Notes on a minibinder for a Ralstonia DUF1566 domain-containing protein

This site asks a small binder to solve several chemical problems at once. The target offers a strand, R23 to T25, whose backbone can pair with a strand from a partner. Beside it lies a greasy surface built from L26, I31, W35, L36 and L39, which calls for nonpolar side chains. Around these sit charged residues, the acids E9, E10, D11 and E82 and the base K42, which call for partners of opposite charge. A binder has to put the right chemistry over each patch without spoiling its neighbors.

The target is the DUF1566 domain-containing protein from Ralstonia, possibly one domain of it: MTRIENEIEEDGSVVAFEVAGARVTLSTESIKANWLKNLTAKPEPVPGIPGLFLAYGEHYAGVILGKDGAPNYHLILLPGDENEITWDKAKEWAASINGELPTRREQALLYANLPEQFEKTWYWSSEQSASYSFCAWCQHFSGGLQLNYRKNYELRARAVRRLTF

The binder is a 79-residue minibinder with a short N-terminal strand followed by three helices. The starting design: SHMTDKQLIQHLYDLIQGGQLEAALKLVKQVIAGLKRKRDQARAAGNKKLAKAANEFVLQFEDLKKPVKVRIAEQRAAQ

Structure prediction before any mutation:
């Protein structure tokens, strides 16, 4: 633990401790009573779509049509948002919350149906550039423009999950 | 290994919403025990601010036990 980390912990804004051999760091700004209460919220059904349930903080984005024999699926936007994250770390983060970065098609649907859930800036997609292996696709949520950015840039990220039917 | 607050909360969320409620309760109890140890260490070191913050987290995680136990009872009744 660095000197700066010790000084932050001593003022009580961060608490670091061990759980089952893992180090855990809690920030008072990152954990609120309502968030902990919402951990036990029951999934809510989506009206008009039998068998589709949303956990707290999830949003339904719509249907993605399958291609080349793949099934159709419902696209669901997960809670959570990374502010400044590189592409490889964004993929790891999305996996850590049991999701994935959206594909370009999925980002287009997210822009069309859930634009209010995004800041008007660049968000990583899951797709590496075919032309430039050091780049990945991203989308700007002010108008849906899609471009390649270098993977080591820090952009925003959100994650999705998919439910086939 | 190191776990951020986001990762801990996401893990608890996944356990609870995935129906692994007894594992979630176990993890909540482990978090509480670690926080109590940290609180007691901070008290012994004279760090009143850290002890107060740790104790606030103890209370917040303690409040999570009852709704998880209710979910466990509901899950057992549905089987």
């Amino acid at each position: 633990m660095t000197r700066i980390e010790n000084e932050i912990e001593e003022d009580g804004s961060v608490v670091a401790f061990e759980v089952a051999g893992a180090r855990v760091t809690l920030s008072t700004e990152s954990i609120k009573a309502n968030w902990l209460k919402n951990l036990t919220a029951k999934p809510e059904p989506v009206p008009g779509i039998p068998g589709l349930f949303l956990a707290y903080g999830e949003h339904y984005a719509g249907v993605i049509l399958g291609k080349d024999g793949a099934p159709n699926y419902h696209l669901i936007l997960l809670p959570g948002d990374e502010n400044e994250i590189t592409w490889d770390k964004a993929k790891e983060w999305a996996a850590s919350i049991n999701g994935e970065l959206p594909t370009r098609r999925e980002q287009a649907l997210l822009y069309a149906n859930l634009p209010e859930q995004f800041e008007k800036t660049w968000y990583w997609s899951s797709e590496q550039s075919a032309s430039y292996s050091f780049c990945a696709w991203c989308q700007h949520f002010s108008g849906g423009l899609q471009l390649n950015y270098r993977k080591n840039y820090e952009l925003r990220a959100r994650a999705v999950r998919r439910l086939t039917f | 290994s190191h776990m951020t607050d986001k990762q801990l909360i996401q893990h608890l969320y996944d356990l609870i919403q995935g129906g692994q409620l007894e594992a979630a309760l176990k993890l909540v109890k482990q978090v509480i025990a670690g926080l109590k140890r940290k609180r007691d260490q901070a008290r012994a070191a004279g760090n009143k601010k850290l002890a107060k913050a740790a104790n606030e987290f103890v209370l917040q995680f303690e409040d999570l036990k009852k709704p998880v136990k209710v979910r466990i009872a509901e899950q057992r009744a549905a089987q």

All the structures and binding outcomes below were computed, not measured, and only experiments could confirm them.

In the starting model, the binder's S1 and M3 paired backbone to backbone with the target's R23 and T25. The binder's F57 lay among the target's V15, L26, T28 and I31, and its K38 formed a salt bridge with the target's E9. Each candidate below was one swap made on the template, meaning the best design so far.

The first candidate carried Q60Y, in helix 3. Q60Y was evaluated for its predicted effect on binding to the target, and the call was unfavorable: worse than the template. Q60 had made only light contact with the target's I31 and L36. The model could not place Y60 with any confidence, so its contacts cannot be read. One possible reason is that the bulkier aromatic ring found no comfortable place there. The starting design remained the template.

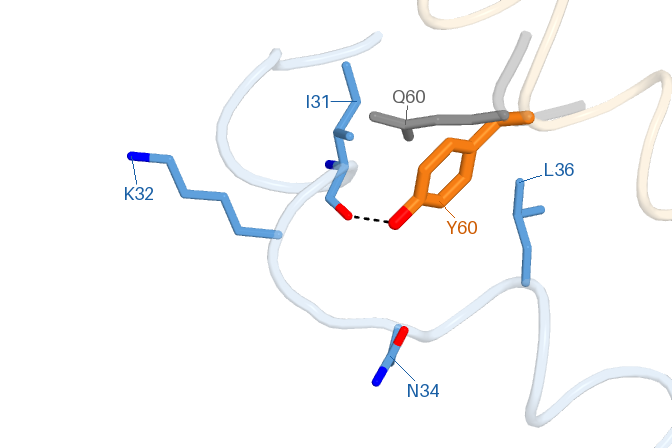
Q60Y in close-up, with the old side chain in gray, the new one in orange and the target's I31, K32, N34 and L36 in blue. In every panel, a dashed line is a polar contact in that particular model; the text counts only contacts that most of the models share.

The next candidate carried P67E, near the C-terminal end of the binder. When introduced into this binder, P67E was predicted to have about the same binding as the template. P67 had rested against the target's T40, and E67 did too. Elsewhere, the binder's I9 gained contact with the target's L39, while Y13 lost A55 and L64 lost L36. The unchanged contact with T40 fits the flat result. The template stayed as it was.

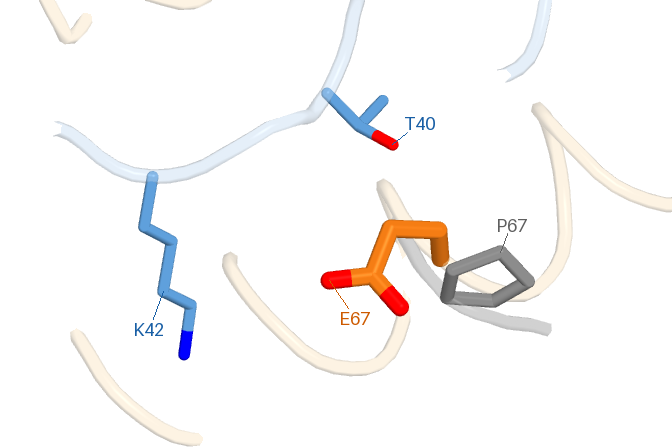
P67E in close-up, with the target's T40 and K42.

Then came D14V, in helix 1. Against the target, the D14V variant was predicted to perform far better than the template. D14 had hydrogen-bonded to the target's N98; V14 gave that up and lay against I97 instead. The binder's Y13 moved from A55 to P79, F61 gained L26, and N47 lost E10. A likely reason is that a nonpolar side chain suits the neighborhood of I97 better than a charged one. D14V was carried forward into the template.

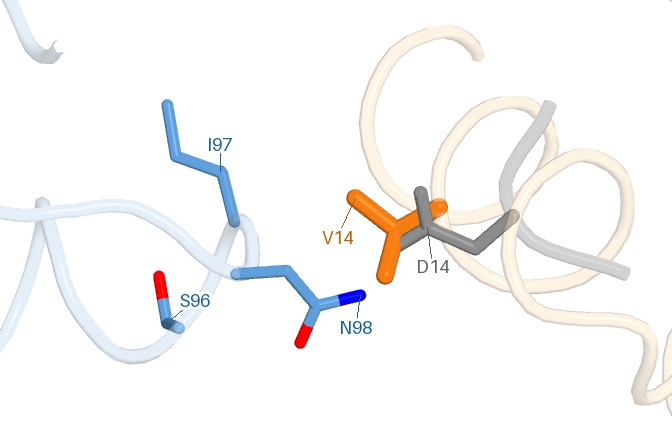
D14V in close-up, with the target's S96, I97 and N98.

The following candidate carried D5E, at the start of helix 1. D5E was evaluated for its predicted effect on binding to the target, and the call was neutral, about level with the template. D5 had touched L26 and hydrogen-bonded through its side chain to S30 and to the backbone of S27, and E5 kept all three. What disappeared was the backbone pairing of residue 5 with T25, along with that of M3 with T25. Keeping the acid probably preserved the side chain's role, though the contacts do not show why the lost pairing cost so little. D5 stayed.

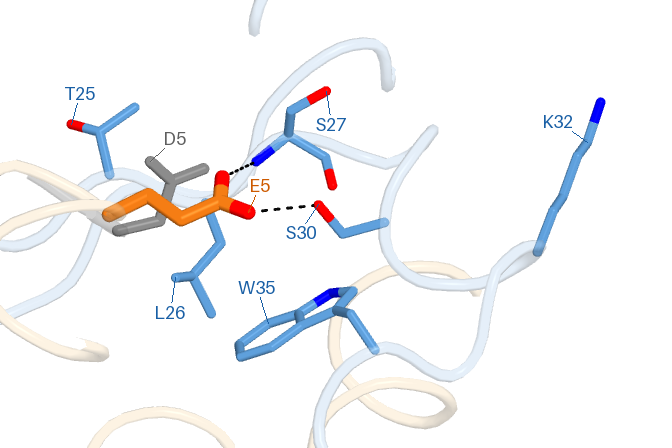
D5E in close-up, with the target's T25, L26, S27, S30, K32 and W35.

In helix 2, the next candidate carried L27R. When introduced into this binder, L27R was predicted to impair binding to the target relative to the template. Both L27 and R27 only grazed the target's V19. Elsewhere, the binder's Q60 gained L36 and F61 lost L26. These small shifts do not explain the result, and the cause may lie within the binder itself. L27 was kept.

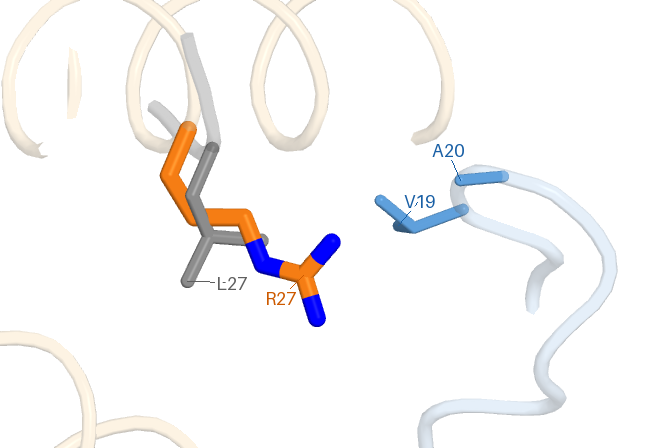
L27R in close-up, with the target's V19 and A20.

Another helix 2 candidate carried G34D. Against the target, the G34D variant was predicted to perform worse than the template. G34 had sat lightly against F17 and E18, whereas D34 made fuller contact with F17 and V19. The binder's I9 also gained L39, and N47 gained a hydrogen bond to the backbone of E10, while F61 lost L26. More contact did not mean better predicted binding here, perhaps because a charged side chain was pressed against nonpolar ones. G34 was kept.

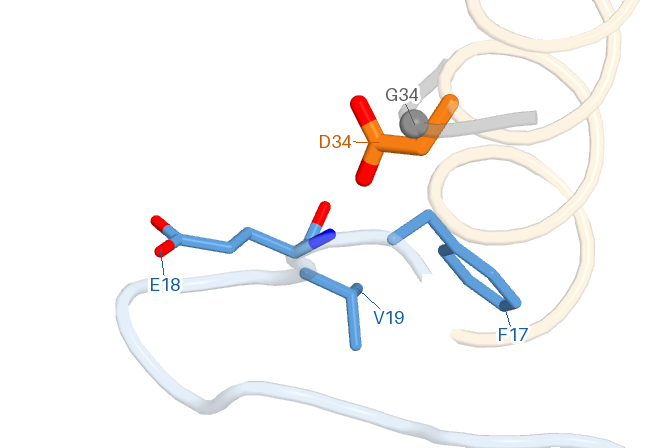
G34D in close-up, with the target's F17, E18 and V19.

Back in helix 3, the next candidate carried V68Q. V68Q was evaluated for its predicted effect on binding to the target, and the call was strongly unfavorable, far worse than the template. V68 had only a slight contact with T40, and Q68 had the same. The visible losses were in helix 1, where Y13 lost L39 and I16 lost both L39 and T40. The binder's Q10 gained a hydrogen bond to the backbone of P79, and F61 gained W35. The lost contacts with L39 may be part of the cost, but nothing at position 68 itself accounts for it. V68 was kept.

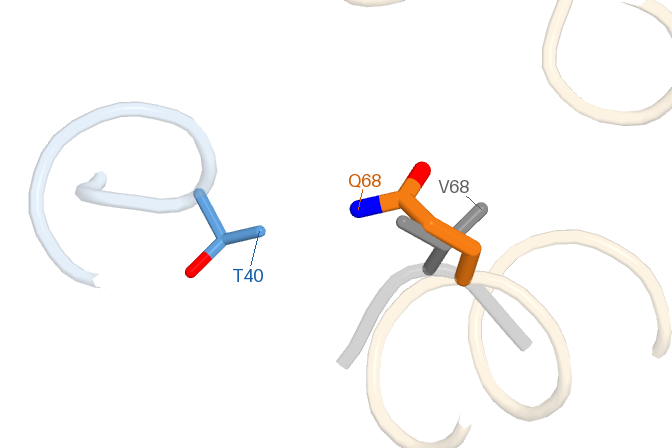
V68Q in close-up, with the target's T40.

One helix turn earlier, a candidate carried L64M. When introduced into this binder, L64M was predicted to have no clear effect on binding to the target compared with the template. L64 had covered L36 and L39; M64 kept L36 and exchanged L39 for T40. Around it, L12 lost L39 and I16 lost T40, while I9 gained L39 and D5 gained I31. Y13 exchanged its hydrogen bond to the backbone of Y56 for one to E58. Since both side chains are nonpolar and similar in size, a small effect is reasonable. L64 stayed.

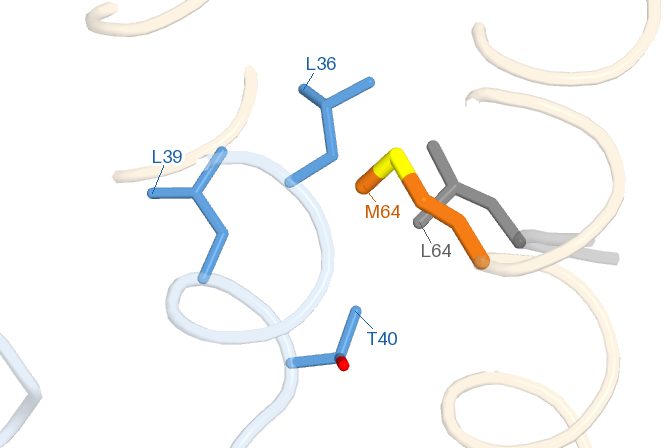
L64M in close-up, with the target's L36, L39 and T40.

The next candidate carried F57R, in the middle of helix 3. Against the target, the F57R variant was predicted to perform worse than the template. F57 had lain against V15, L26 and T28. R57 still touched V15 and L26, added I31, and hydrogen-bonded to T28 and to the backbone of L26 and S27. Elsewhere, H2 lost its hydrogen bond to T25, V31 lost V19 and L50 lost V15. The new hydrogen bonds apparently did not repay the exchange of an aromatic ring for a charge in a largely nonpolar pocket. F57 was kept.

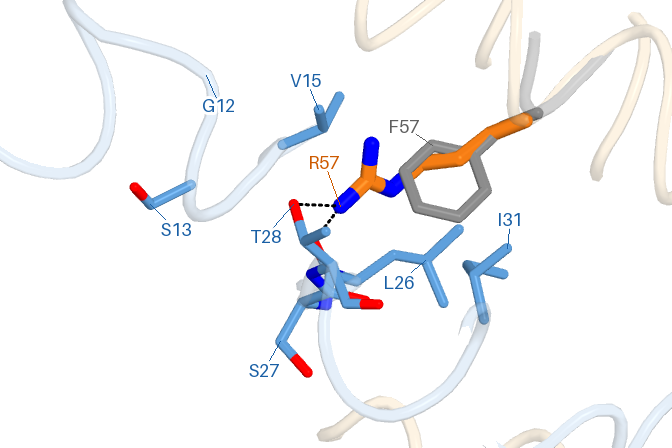
F57R in close-up, with the target's G12, S13, V15, L26, S27, T28 and I31.

On the N-terminal strand, a candidate carried M3I. M3I was evaluated for its predicted effect on binding to the target, and the call was favorable: better than the template. M3 had paired through its backbone with R23 and T25. I3 kept both links, and its side chain also reached A22. D5 gained I31, Q60 gained L36, and V31 lost V19. The added nonpolar contact with A22, at no cost to the pairing, is a plausible reason. M3I joined D14V in the template.

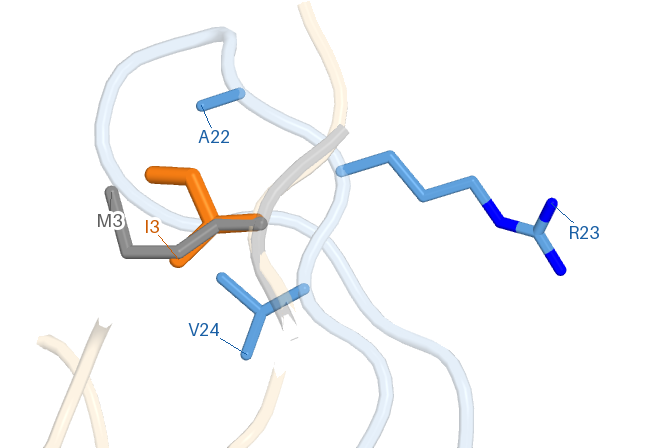
M3I in close-up, with the target's A22, R23 and V24.

In helix 2, the next candidate carried K38H. When introduced into this binder, K38H was predicted to impair binding to the target severely, leaving it far worse than the template. K38 had formed a salt bridge with E9 and a hydrogen bond to the backbone of A16. H38 made neither and lay against V15 and F17 instead. D5 lost I31, L50 lost V15 and Q60 lost L36, while Y13 gained Y56 and F57 gained S27. Losing the charge pairing with E9 is the likeliest cost. K38 was kept.

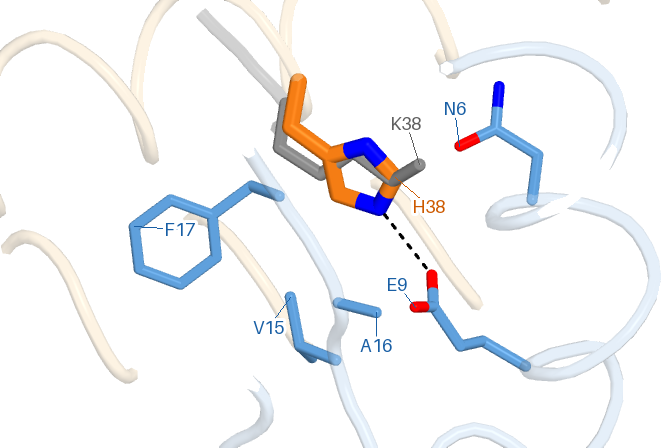
K38H in close-up, with the target's N6, E9, V15, A16 and F17.

P67E then came round again, now on a template carrying V14 and I3. Against the target, the P67E variant was predicted to perform far worse than the template. As before, both P67 and E67 rested against T40. This time Q10 lost a hydrogen bond to W93, and R71 lost its contact with K42. The contacts at position 67 do not explain why the same swap was neutral earlier and costly here; its effect evidently depended on the surrounding design. P67 was kept.

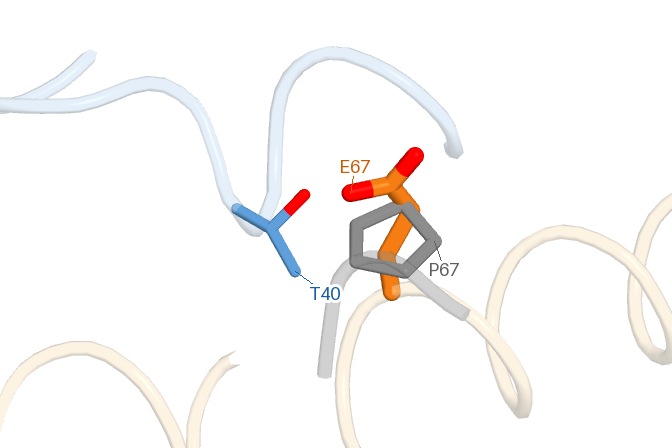
P67E on the later template in close-up, with the target's T40.

Helix 1 was next, with a candidate carrying I9L. I9L was evaluated for its predicted effect on binding to the target, and the call was neutral, about the same as the template. I9 had rested against W35, and L9 touched I31, W35 and L36. The wider contact brought no predicted gain, perhaps because one nonpolar side chain had replaced another of the same size. I9 stayed for the moment.

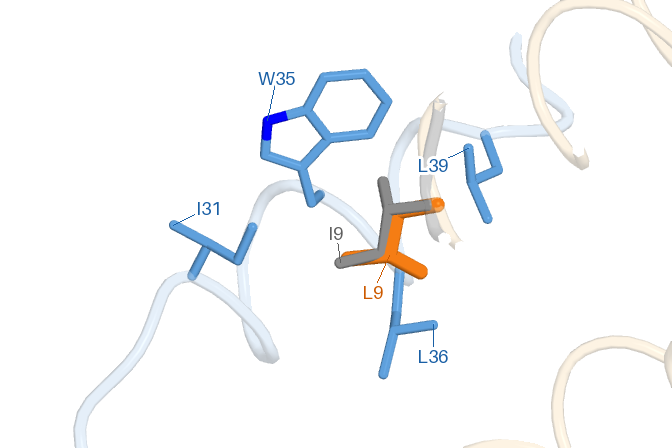
I9L in close-up, with the target's I31, W35, L36 and L39.

The same position was then given a lysine, I9K. When introduced into this binder, I9K was predicted to improve binding to the target over the template. K9 kept the contact with W35 and added a hydrogen bond to its backbone. D5 exchanged I31 for W35, V31 gained V19, and K49 gained a hydrogen bond to the backbone of D11. Against that, L35 lost L26 and R37 lost a hydrogen bond to the backbone of E18. A long side chain with a polar end may suit this spot because it can do both jobs at W35. I9K was carried forward.

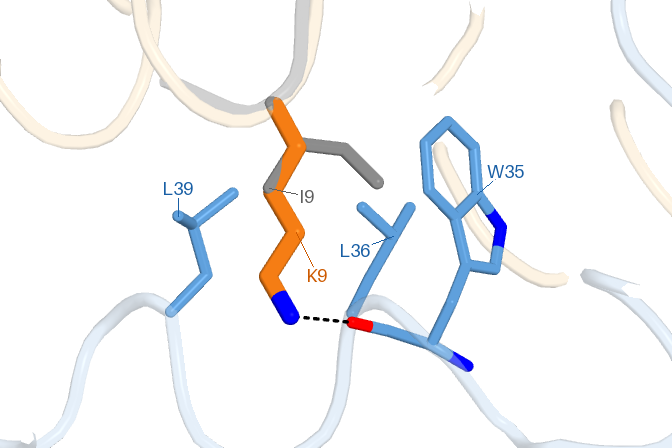
I9K in close-up, with the target's W35, L36 and L39.

Position 57 was revisited with F57E. Against the target, the F57E variant was predicted to perform far worse than the template. In this template F57 touched V15, L26, T28, S30, I31 and W35; E57 kept only L26 and I31. K9 lost its hydrogen bond to the backbone of W35, D5 lost W35 and Y13 lost L39, while D5 gained a hydrogen bond to S27, Y13 gained one to E58, and L35 gained L26. An acid is a poor replacement for an aromatic ring among so many nonpolar neighbors. F57 was kept.

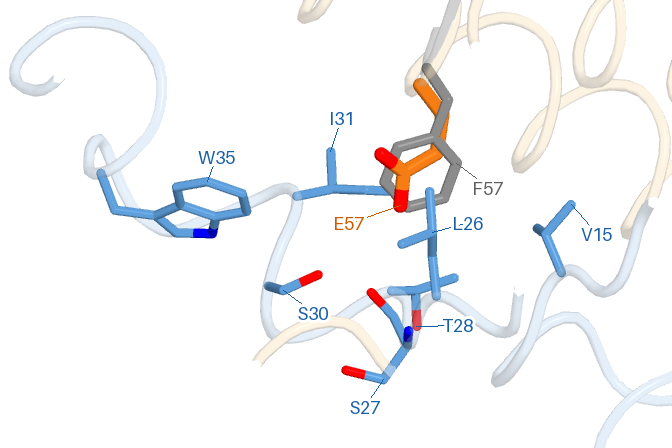
F57E in close-up, with the target's V15, L26, S27, T28, S30, I31 and W35.

The best design overall was therefore the one carrying D14V, M3I and I9K, predicted to bind far better than the starting design: SHITDKQLKQHLYVLIQGGQLEAALKLVKQVIAGLKRKRDQARAAGNKKLAKAANEFVLQFEDLKKPVKVRIAEQRAAQ

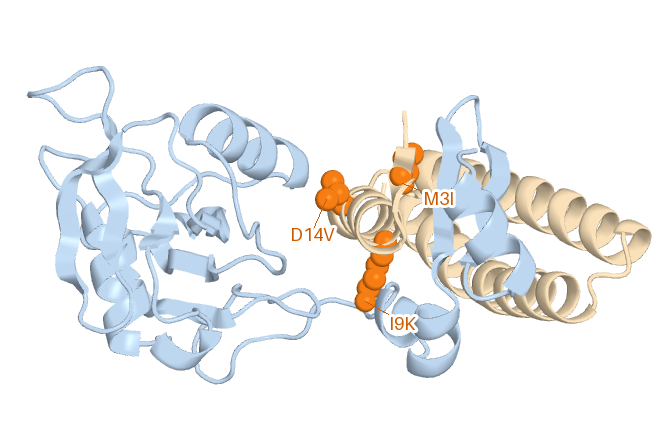
The whole complex, with the target in pale blue, the binder in pale orange and the side chains that differ from the start as orange spheres.

What, then, does this target want from a binder? The predictions favor a strand that pairs with R23 and T25, with a nonpolar residue such as I3 reaching A22. They favor an aromatic F57 in the pocket around V15, L26, I31 and W35, where a base and an acid both fared worse. They favor a lysine at 38 to pair with E9, and a nonpolar residue at 14 beside I97. At position 9, leucine did no better than isoleucine, while lysine, with its hydrogen bond at W35, did. Position 64 tolerated either of two nonpolar side chains, and position 5 either acid. The predictions advise against Y60, R27, D34 and Q68, though for R27 and Q68 the contacts give little reason. P67 is best left alone, since its swap to glutamate was harmless in one setting and costly in another. Above all, extra contacts were no guarantee of a better prediction: their chemistry had to suit the patch they touched.